The target is the citrate lyase acyl carrier protein from Tissierellia. The site addressed here by an antibody Fv spans several β-strands, loops near the N terminus and a helix near the C terminus. All structures and outcomes come from a structure prediction model, and none has been tested experimentally.

Target sequence: MTITCGYERKSDCVVTVMLTDGDIDIEIYSKIEKLFGNQMRNAVKGGAEDLGVKGAKIIVNDFGALDFVIKARTKTALREAMSRRG

Starting Fv: VH: QVQLVQSGAEVKKPGASVKVSCKASGYKKKIHQDHWVRQAPGQGLEWMGYIILNVPVKEYNQKFKDRVTMTRDTSTSTVYMELSSLRSEDTAVYYCARQSLVIQNEFYWGQGTLVTVSS VL: DVVMTQSPLSLPVTLGQPASISCRSSQSLLTDPGQNWLHWFQQRPGQSPRRLIYKASERASGVPDRFSGSGSGTDFTLKISRVEAEDVGVYYCSQSFVTPLTFGGGTKVEIK

Co-folded model of the target and the binder:
């Protein structure tokens, strides 16, 4: 089961999540990953931590999103995935 | 220009198995979700399941759970669908369909593989 | 399973005229962020399907702007603003909200 949140447009991102039994595995696609990739990963991790999610594959395709947008999209996608799991 | 290329048509007897392959040409390495969908002659589309190439996640339609196996070979970017205990009602065109998990608007269908099950 | 009901089953059209296809789902396909997990596929005679519209209203890459999708929740519409000869084929709606993924029964578009 894959859940996607966000739009492929300026200042946004698309976050795709899959709940798994492993750890949080993050994959970032962004033109600015070399400079800001750790900040983006921290936003994703923060979203997972806020929801208590222990295992997921999380893919971010960034179109210039600020960190709080990435976190918000991550949480929205994870909430939906958790809702459908049960 | 991405194209999904499937293995050729097959004729099988009831009780046999068939394994259909699906491989991208023009592929750039991206994480993706590969669906298998079949279409019996003159009928609509029926979803069989999906596999994800680089993540241990797959789901089967309950209808096929005991007879279908989907596998992957990451070194060749090839996915396989195997259907066992074939019956005449399994006669159909079998499609692979690929959704990019990075770029939402990238979705591709294979050319289809006719599997004919006859006694 | 989510049942997808299309109407009409057969749609004879005149070249250059608009066409409209309806799709209804047995449950809402709308998520909290306002996205509808409803997609439209076209299958021309003798060909594989191809995706026209994803998430109810987003045109897939390479799809002409005469195709548009609308609707939310349980009721969805695919429109062709001016039908061309190449638009002949069977159109399917599909939901990816829950597994098993399900398709409508199809709408056959033919030129009068």

Antibody residues are marked HC (heavy chain) or LC (light chain) and numbered sequentially along each chain; unmarked residues belong to the target. Each variant is made from, and compared with, the incumbent, the best design so far.

HC L101F, in CDR-H3, is predicted to bind worse and is discarded. The original leucine rests against Thr2, Thr16 and Met18, whereas the phenylalanine variant cannot be placed on the target with confidence. A rigid aromatic ring may be too large for this patch.

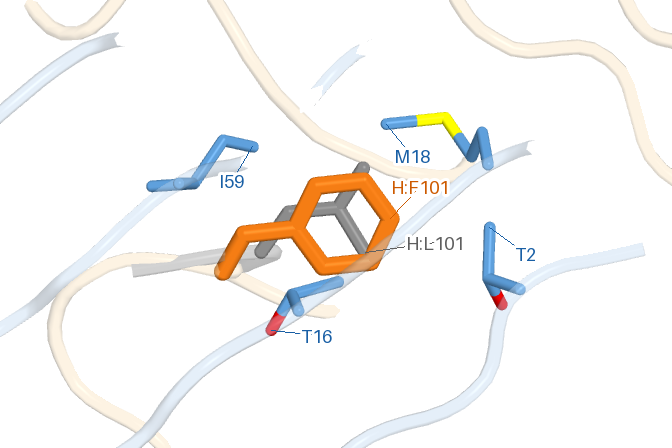
HC L101F beside Thr2, Thr16, Met18 and Ile59, with the old side chain in gray, the new one in orange and target residues in blue. The close-ups each come from a single predicted structure, whose polar contacts are dashed; only those that persist from model to model count as bonds in the text.

HC I31W, in CDR-H1, ranks higher and becomes the incumbent. Isoleucine reaches only Ile59. Tryptophan keeps that contact, extends over Glu27, Tyr29 and Lys57, and hydrogen-bonds to Tyr29. Its broad ring probably suits the exposed strand surface, where even charged side chains offer nonpolar stems. Elsewhere, Glu8 gains hydrogen bonds from LC Tyr54 and the backbone of HC Asn105.

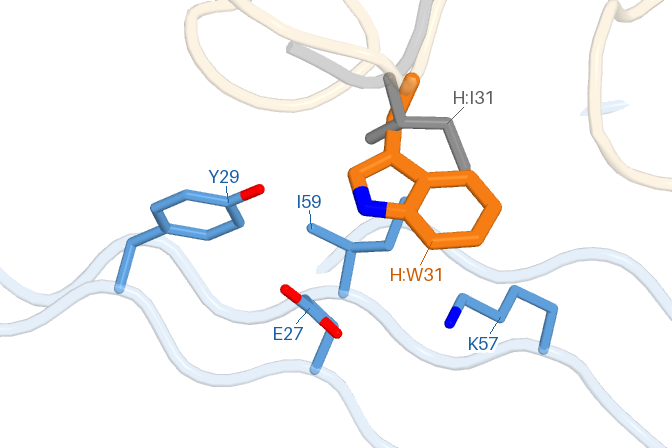
HC I31W with Glu27, Tyr29, Lys57 and Ile59.

Combining HC V102I (CDR-H3), LC T31D (CDR-L1) and LC T99S (CDR-L3) is predicted to weaken binding, and none is kept. HC Ile102 retains the valine's contacts with Tyr29 and Asn61, and LC position 99 has no stable contact either way. LC Asp31 loses the threonine's packing against Glu80, while LC Asp32 now lies near that same acid. Charge repulsion is a plausible cause, although the mutations are not tested separately.

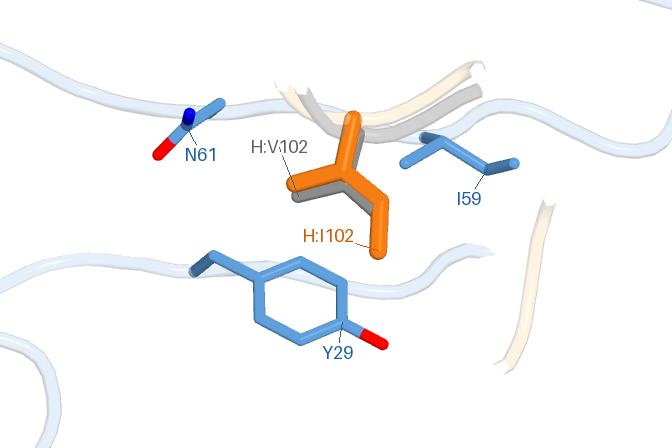
HC V102I with Tyr29, Ile59 and Asn61.

With HC Y50I, in CDR-H2, the modelled interaction gets much weaker, so the tyrosine stays. Its hydroxyl hydrogen-bonds to the backbone of Met1, which an isoleucine side chain cannot do. The Fv shifts on the target, separating HC Trp31 from Tyr29 and HC Leu101 from Met18. The tyrosine therefore seems to help position the heavy chain.

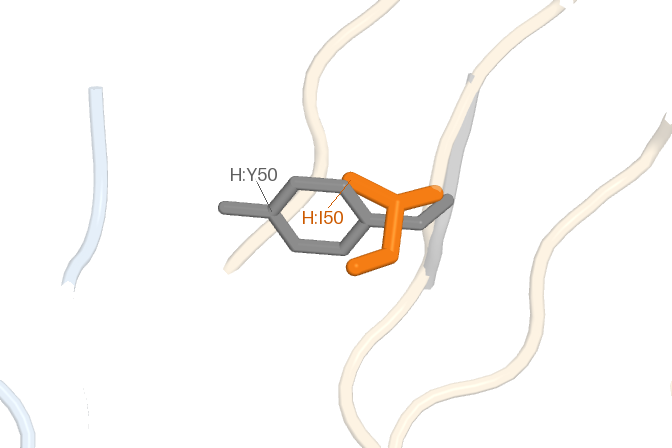
HC Y50I, with the old binder superimposed on the new pose.

HC W31Y ranks about level with the incumbent, which is retained. Tyrosine still covers Glu27, Lys57 and Ile59, and it trades the contacts with Tyr29 for a hydrogen bond to Lys57. Either aromatic side chain, each carrying a polar group, appears to serve this surface.

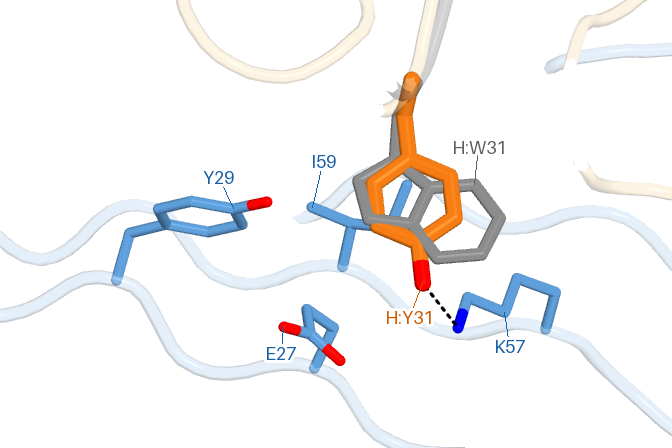
HC W31Y among Glu27, Tyr29, Lys57 and Ile59.

A variant carrying HC K30R in CDR-H1 with HC Y50T and HC E59Q in CDR-H2 ranks far lower and is dropped. In the incumbent, HC Lys30 only grazes Glu27, but HC Tyr50 and HC Glu59 both hydrogen-bond to the Met1 backbone. The variant yields no reliable binding geometry. Loss of the tyrosine would fit the HC Y50I result, though the other mutations may contribute.

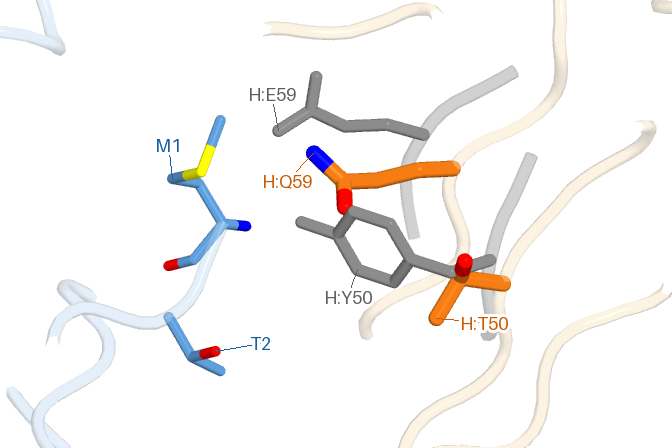
HC E59Q and HC Y50T near Met1 and Thr2.

HC L101I is predicted to bind far worse and is rejected. Leucine lies against Thr2, Thr16 and Met18 while its backbone hydrogen-bonds to Thr16; with isoleucine, the placement of the Fv becomes uncertain. Because the two are isomers, shape is the likely issue: branching next to the backbone may crowd the close approach to the target strand.

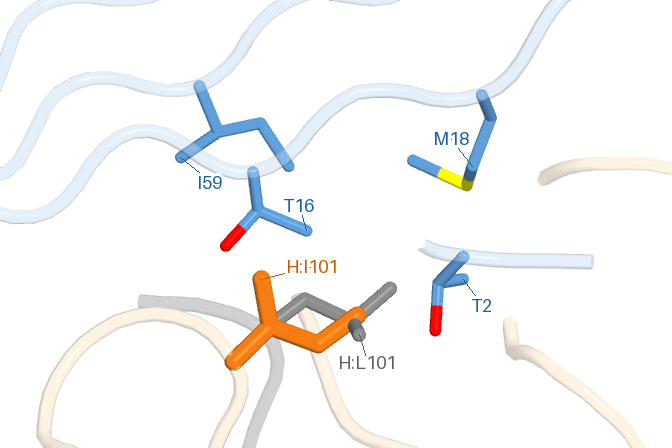
HC L101I with Thr2, Thr16, Met18 and Ile59.

Together, HC I103N (CDR-H3), LC T31H (CDR-L1) and LC F97E (CDR-L3) rank lower, leaving the incumbent in place. Locally the changes look reasonable: asparagine turns a marginal contact with Asn61 into a hydrogen bond, histidine still meets Glu80, and glutamate replaces the phenylalanine's packing against Arg84 with a salt bridge. However, hydrogen bonds from HC Gln104 to Gly6 and from HC Asn105 to Glu8 disappear. The new polar contacts may not repay these losses and the cost of shedding water, but no single mutation can be blamed.

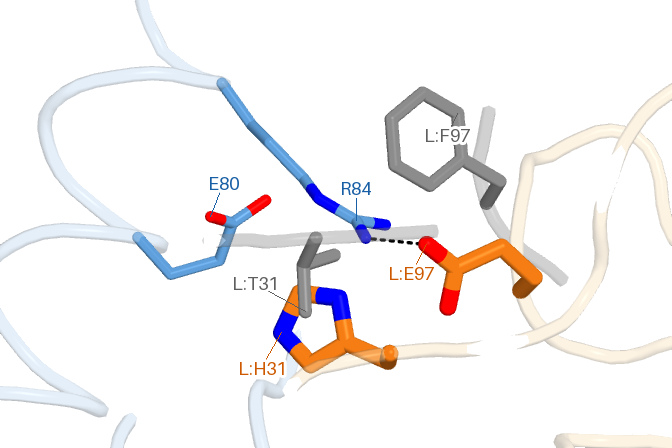
LC F97E and LC T31H with Glu80 and Arg84.

When HC Y50H, HC L101N and HC V102I are introduced at once, the modelled interaction gets far weaker, and the set is discarded. The original residues engage Met1, the patch around Thr16, and Tyr29 with Asn61, respectively. The new complex is too uncertain for its contacts to be read. HC positions 50 and 101 are each sensitive on their own, so either could account for the decline.

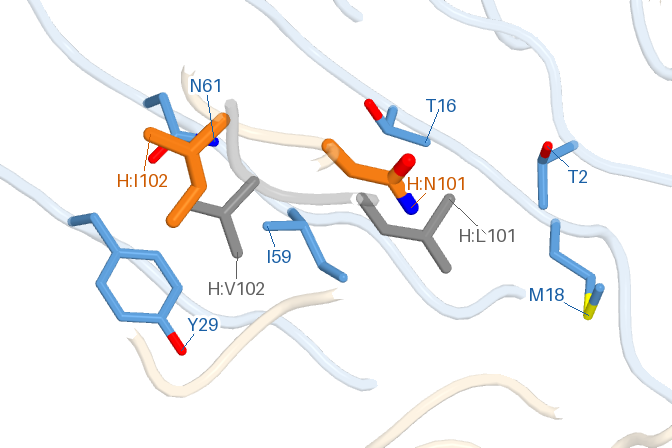
HC L101N and HC V102I with Thr2, Thr16, Met18, Tyr29, Ile59 and Asn61.

HC V102W is predicted to weaken binding sharply and is not kept. Tryptophan preserves the valine's packing against Tyr29 and Asn61 and its backbone hydrogen bond, and even adds a side-chain bond to Asn61. Yet HC Glu59 loses its bond to Met1, HC Gln104 leaves Val14, and LC Gln35 loses its bond to Thr4. Accommodating the bulky ring apparently disturbs the fit elsewhere.

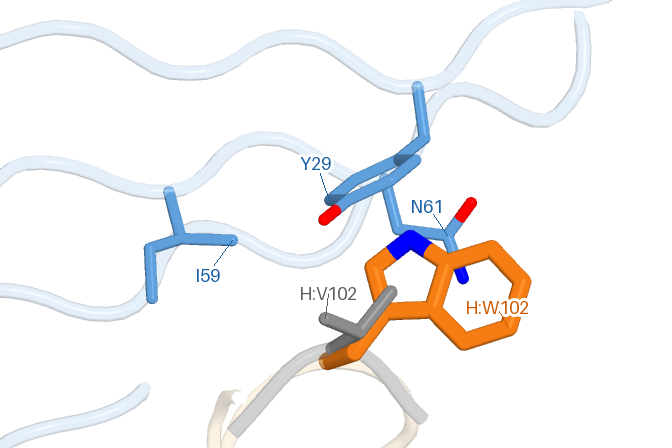
HC V102W beside Tyr29, Ile59 and Asn61.

HC I103R leaves predicted binding essentially unchanged, and the incumbent stands. Isoleucine only brushes Glu8 and Asn61, whereas arginine forms a salt bridge with Glu8. At the same time, Glu8 loses its hydrogen bonds to LC Tyr54 and to the backbones of HC Gln104 and HC Asn105, so the gain and losses may cancel.

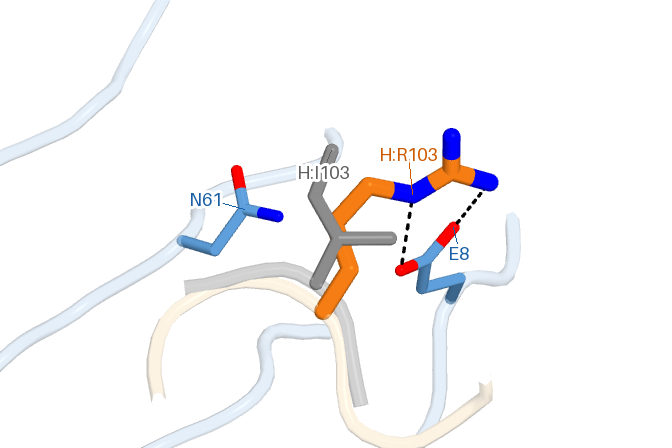
HC I103R with Glu8 and Asn61.

At the same position, HC I103M is predicted to bind better and is carried forward. Methionine settles against Glu8 and Phe63, and the CDR-H3 backbone bonds to Glu8 survive, although the one from LC Tyr54 does not. LC Thr31 also gains a hydrogen bond to Glu80. A flexible, uncharged side chain seems to fill space that isoleucine misses without competing for the glutamate's carboxylate.

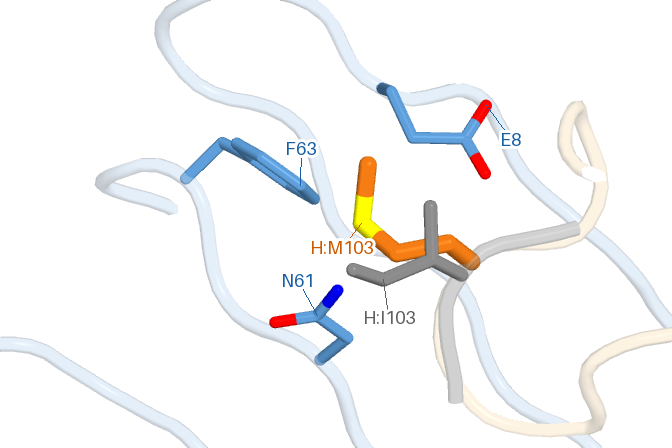
HC I103M with Glu8, Asn61 and Phe63.

LC L101R, in CDR-L3, ranks much lower and is set aside. Neither side chain contacts the target consistently, so the effect is presumably indirect. Hydrogen bonds from LC Thr31 and LC Gln35 to Glu80 are lost, as is that from HC Trp31 to Tyr29. This part of CDR-L3 commonly faces the heavy chain, where a long, charged residue could unsettle the loops.

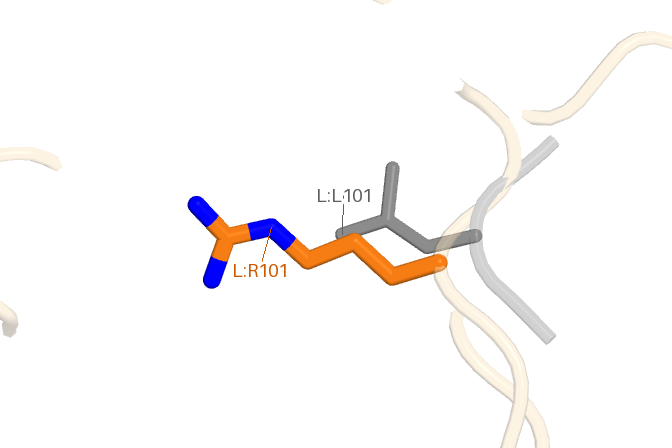
LC L101R, with no target residue near enough to be drawn.

LC T31S is predicted to strengthen binding and joins the incumbent. Serine, like threonine, both touches and hydrogen-bonds to Glu80 on the helix. The difference appears next door, where LC Asp32 gains a hydrogen bond to Ser83. Removing the methyl group while keeping the hydroxyl may let CDR-L1 sit more comfortably along the helix.

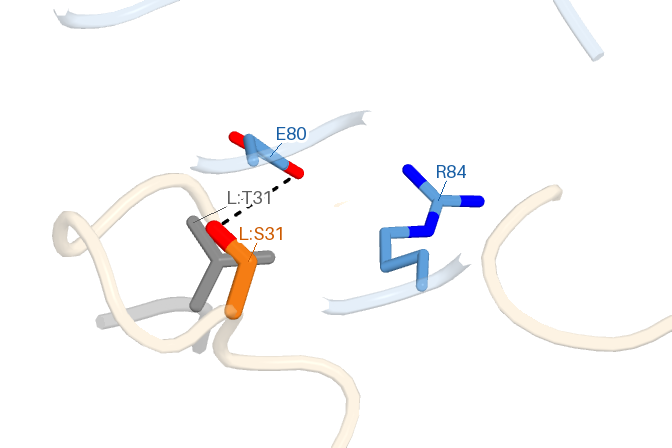
LC T31S near Glu80 and Arg84.

With HC V57T (CDR-H2), LC P33Y (CDR-L1) and LC W37Y (framework), the modelled interaction gets stronger, and all three are adopted. HC position 57 remains at the fringe of Met1. LC Tyr33 lies against Arg79 and Glu80, where proline meets Thr76 and Glu80. LC Tyr37 gives up the tryptophan's contact with Ile3, keeps those with Glu80 and Arg84, and adds a hydrogen bond to Arg84. Across the interface, HC Lys30 gains a salt bridge with Glu27, and HC Trp31 leaves Tyr29 and takes over Met18 from HC Val55 and HC Leu101. Tyrosines plausibly suit the charged helix by offering both a ring and a hydroxyl, but the gain can be assigned only to the set.

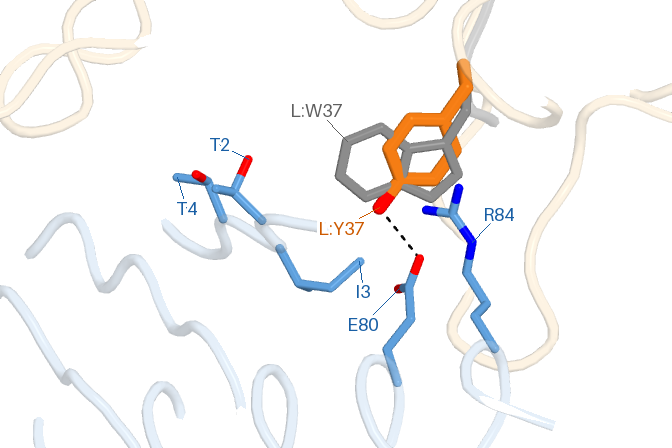
LC W37Y with Thr2, Ile3, Thr4, Glu80 and Arg84.

The reversion LC S31T is predicted to bind worse, so serine remains. Threonine makes the same contacts with Glu80, but the hydrogen bonds from LC Asp32 to Ser83 and from LC Tyr37 to Arg84 are lost. Serine thus outranks threonine in two backgrounds, supporting the idea that the methyl group hinders neighboring interactions.

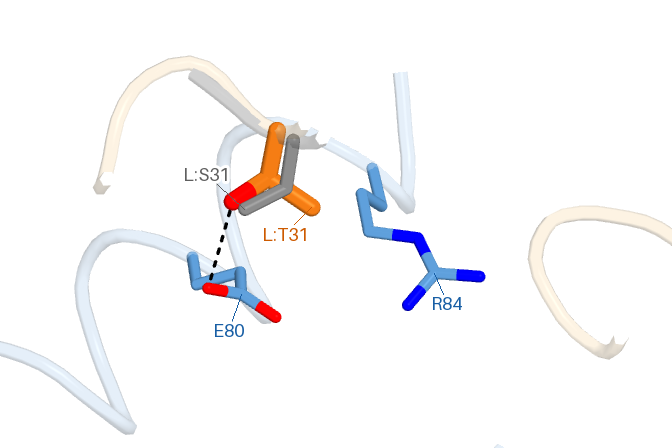
LC S31T near Glu80 and Arg84.

LC E58N, in CDR-L2, makes little difference to the ranking and is not adopted. Asparagine keeps the glutamate's packing against Tyr7 but lacks its salt bridge with Arg9. That ion pair probably contributes little, as is common for charges exposed to solvent.

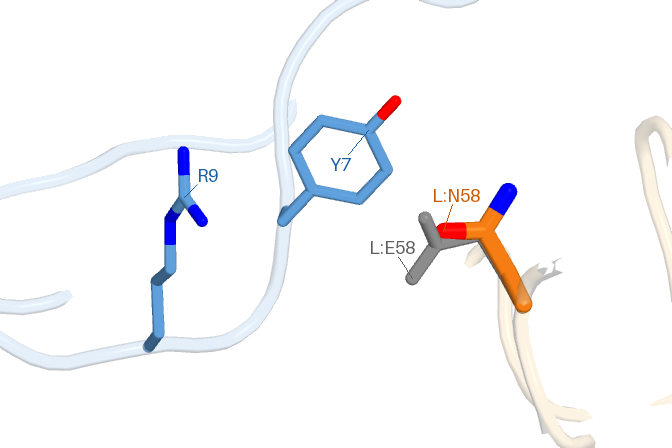
LC E58N with Tyr7 and Arg9.

The best design overall carries HC I31W, V57T and I103M together with LC T31S, P33Y and W37Y. It ranks far higher than the starting Fv, and its interface is predicted with confidence.

Final Fv: VH: QVQLVQSGAEVKKPGASVKVSCKASGYKKKWHQDHWVRQAPGQGLEWMGYIILNVPTKEYNQKFKDRVTMTRDTSTSTVYMELSSLRSEDTAVYYCARQSLVMQNEFYWGQGTLVTVSS VL: DVVMTQSPLSLPVTLGQPASISCRSSQSLLSDYGQNYLHWFQQRPGQSPRRLIYKASERASGVPDRFSGSGSGTDFTLKISRVEAEDVGVYYCSQSFVTPLTFGGGTKVEIK

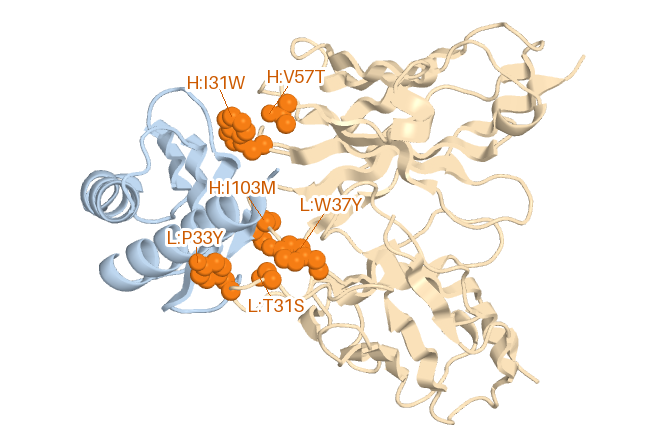
The final complex, with the target in pale blue, the Fv in pale orange and side chains that differ from the start as orange spheres.

The predictions favor a binder whose CDR-H3 fits closely against the target's strands and adjoining loop, making backbone hydrogen bonds to Thr16, Asn61 and Glu8. Among the residues tried, this means leucine at HC 101, compact valine at HC 102 and flexible, nonpolar methionine at HC 103, with HC Gln104 and HC Asn105 holding the loop around Glu8. An aromatic residue at HC 31, tryptophan or tyrosine, covers Glu27, Lys57 and Ile59, while HC Tyr50 secures the Met1 backbone. Along the helix, the predictions favor a small hydroxyl side chain at LC 31 facing Glu80 and, on the evidence of combined mutations only, tyrosines at LC 33 and LC 37, with LC Phe97 retained against Arg84. They disfavor a ring or β-branching at HC 101, a bulky residue at HC 102, loss of HC Tyr50, arginine at LC 101 and, more tentatively, added negative charge near Glu80. A new salt bridge or hydrogen bond brings no predicted benefit in itself and has to be weighed against the contacts it displaces.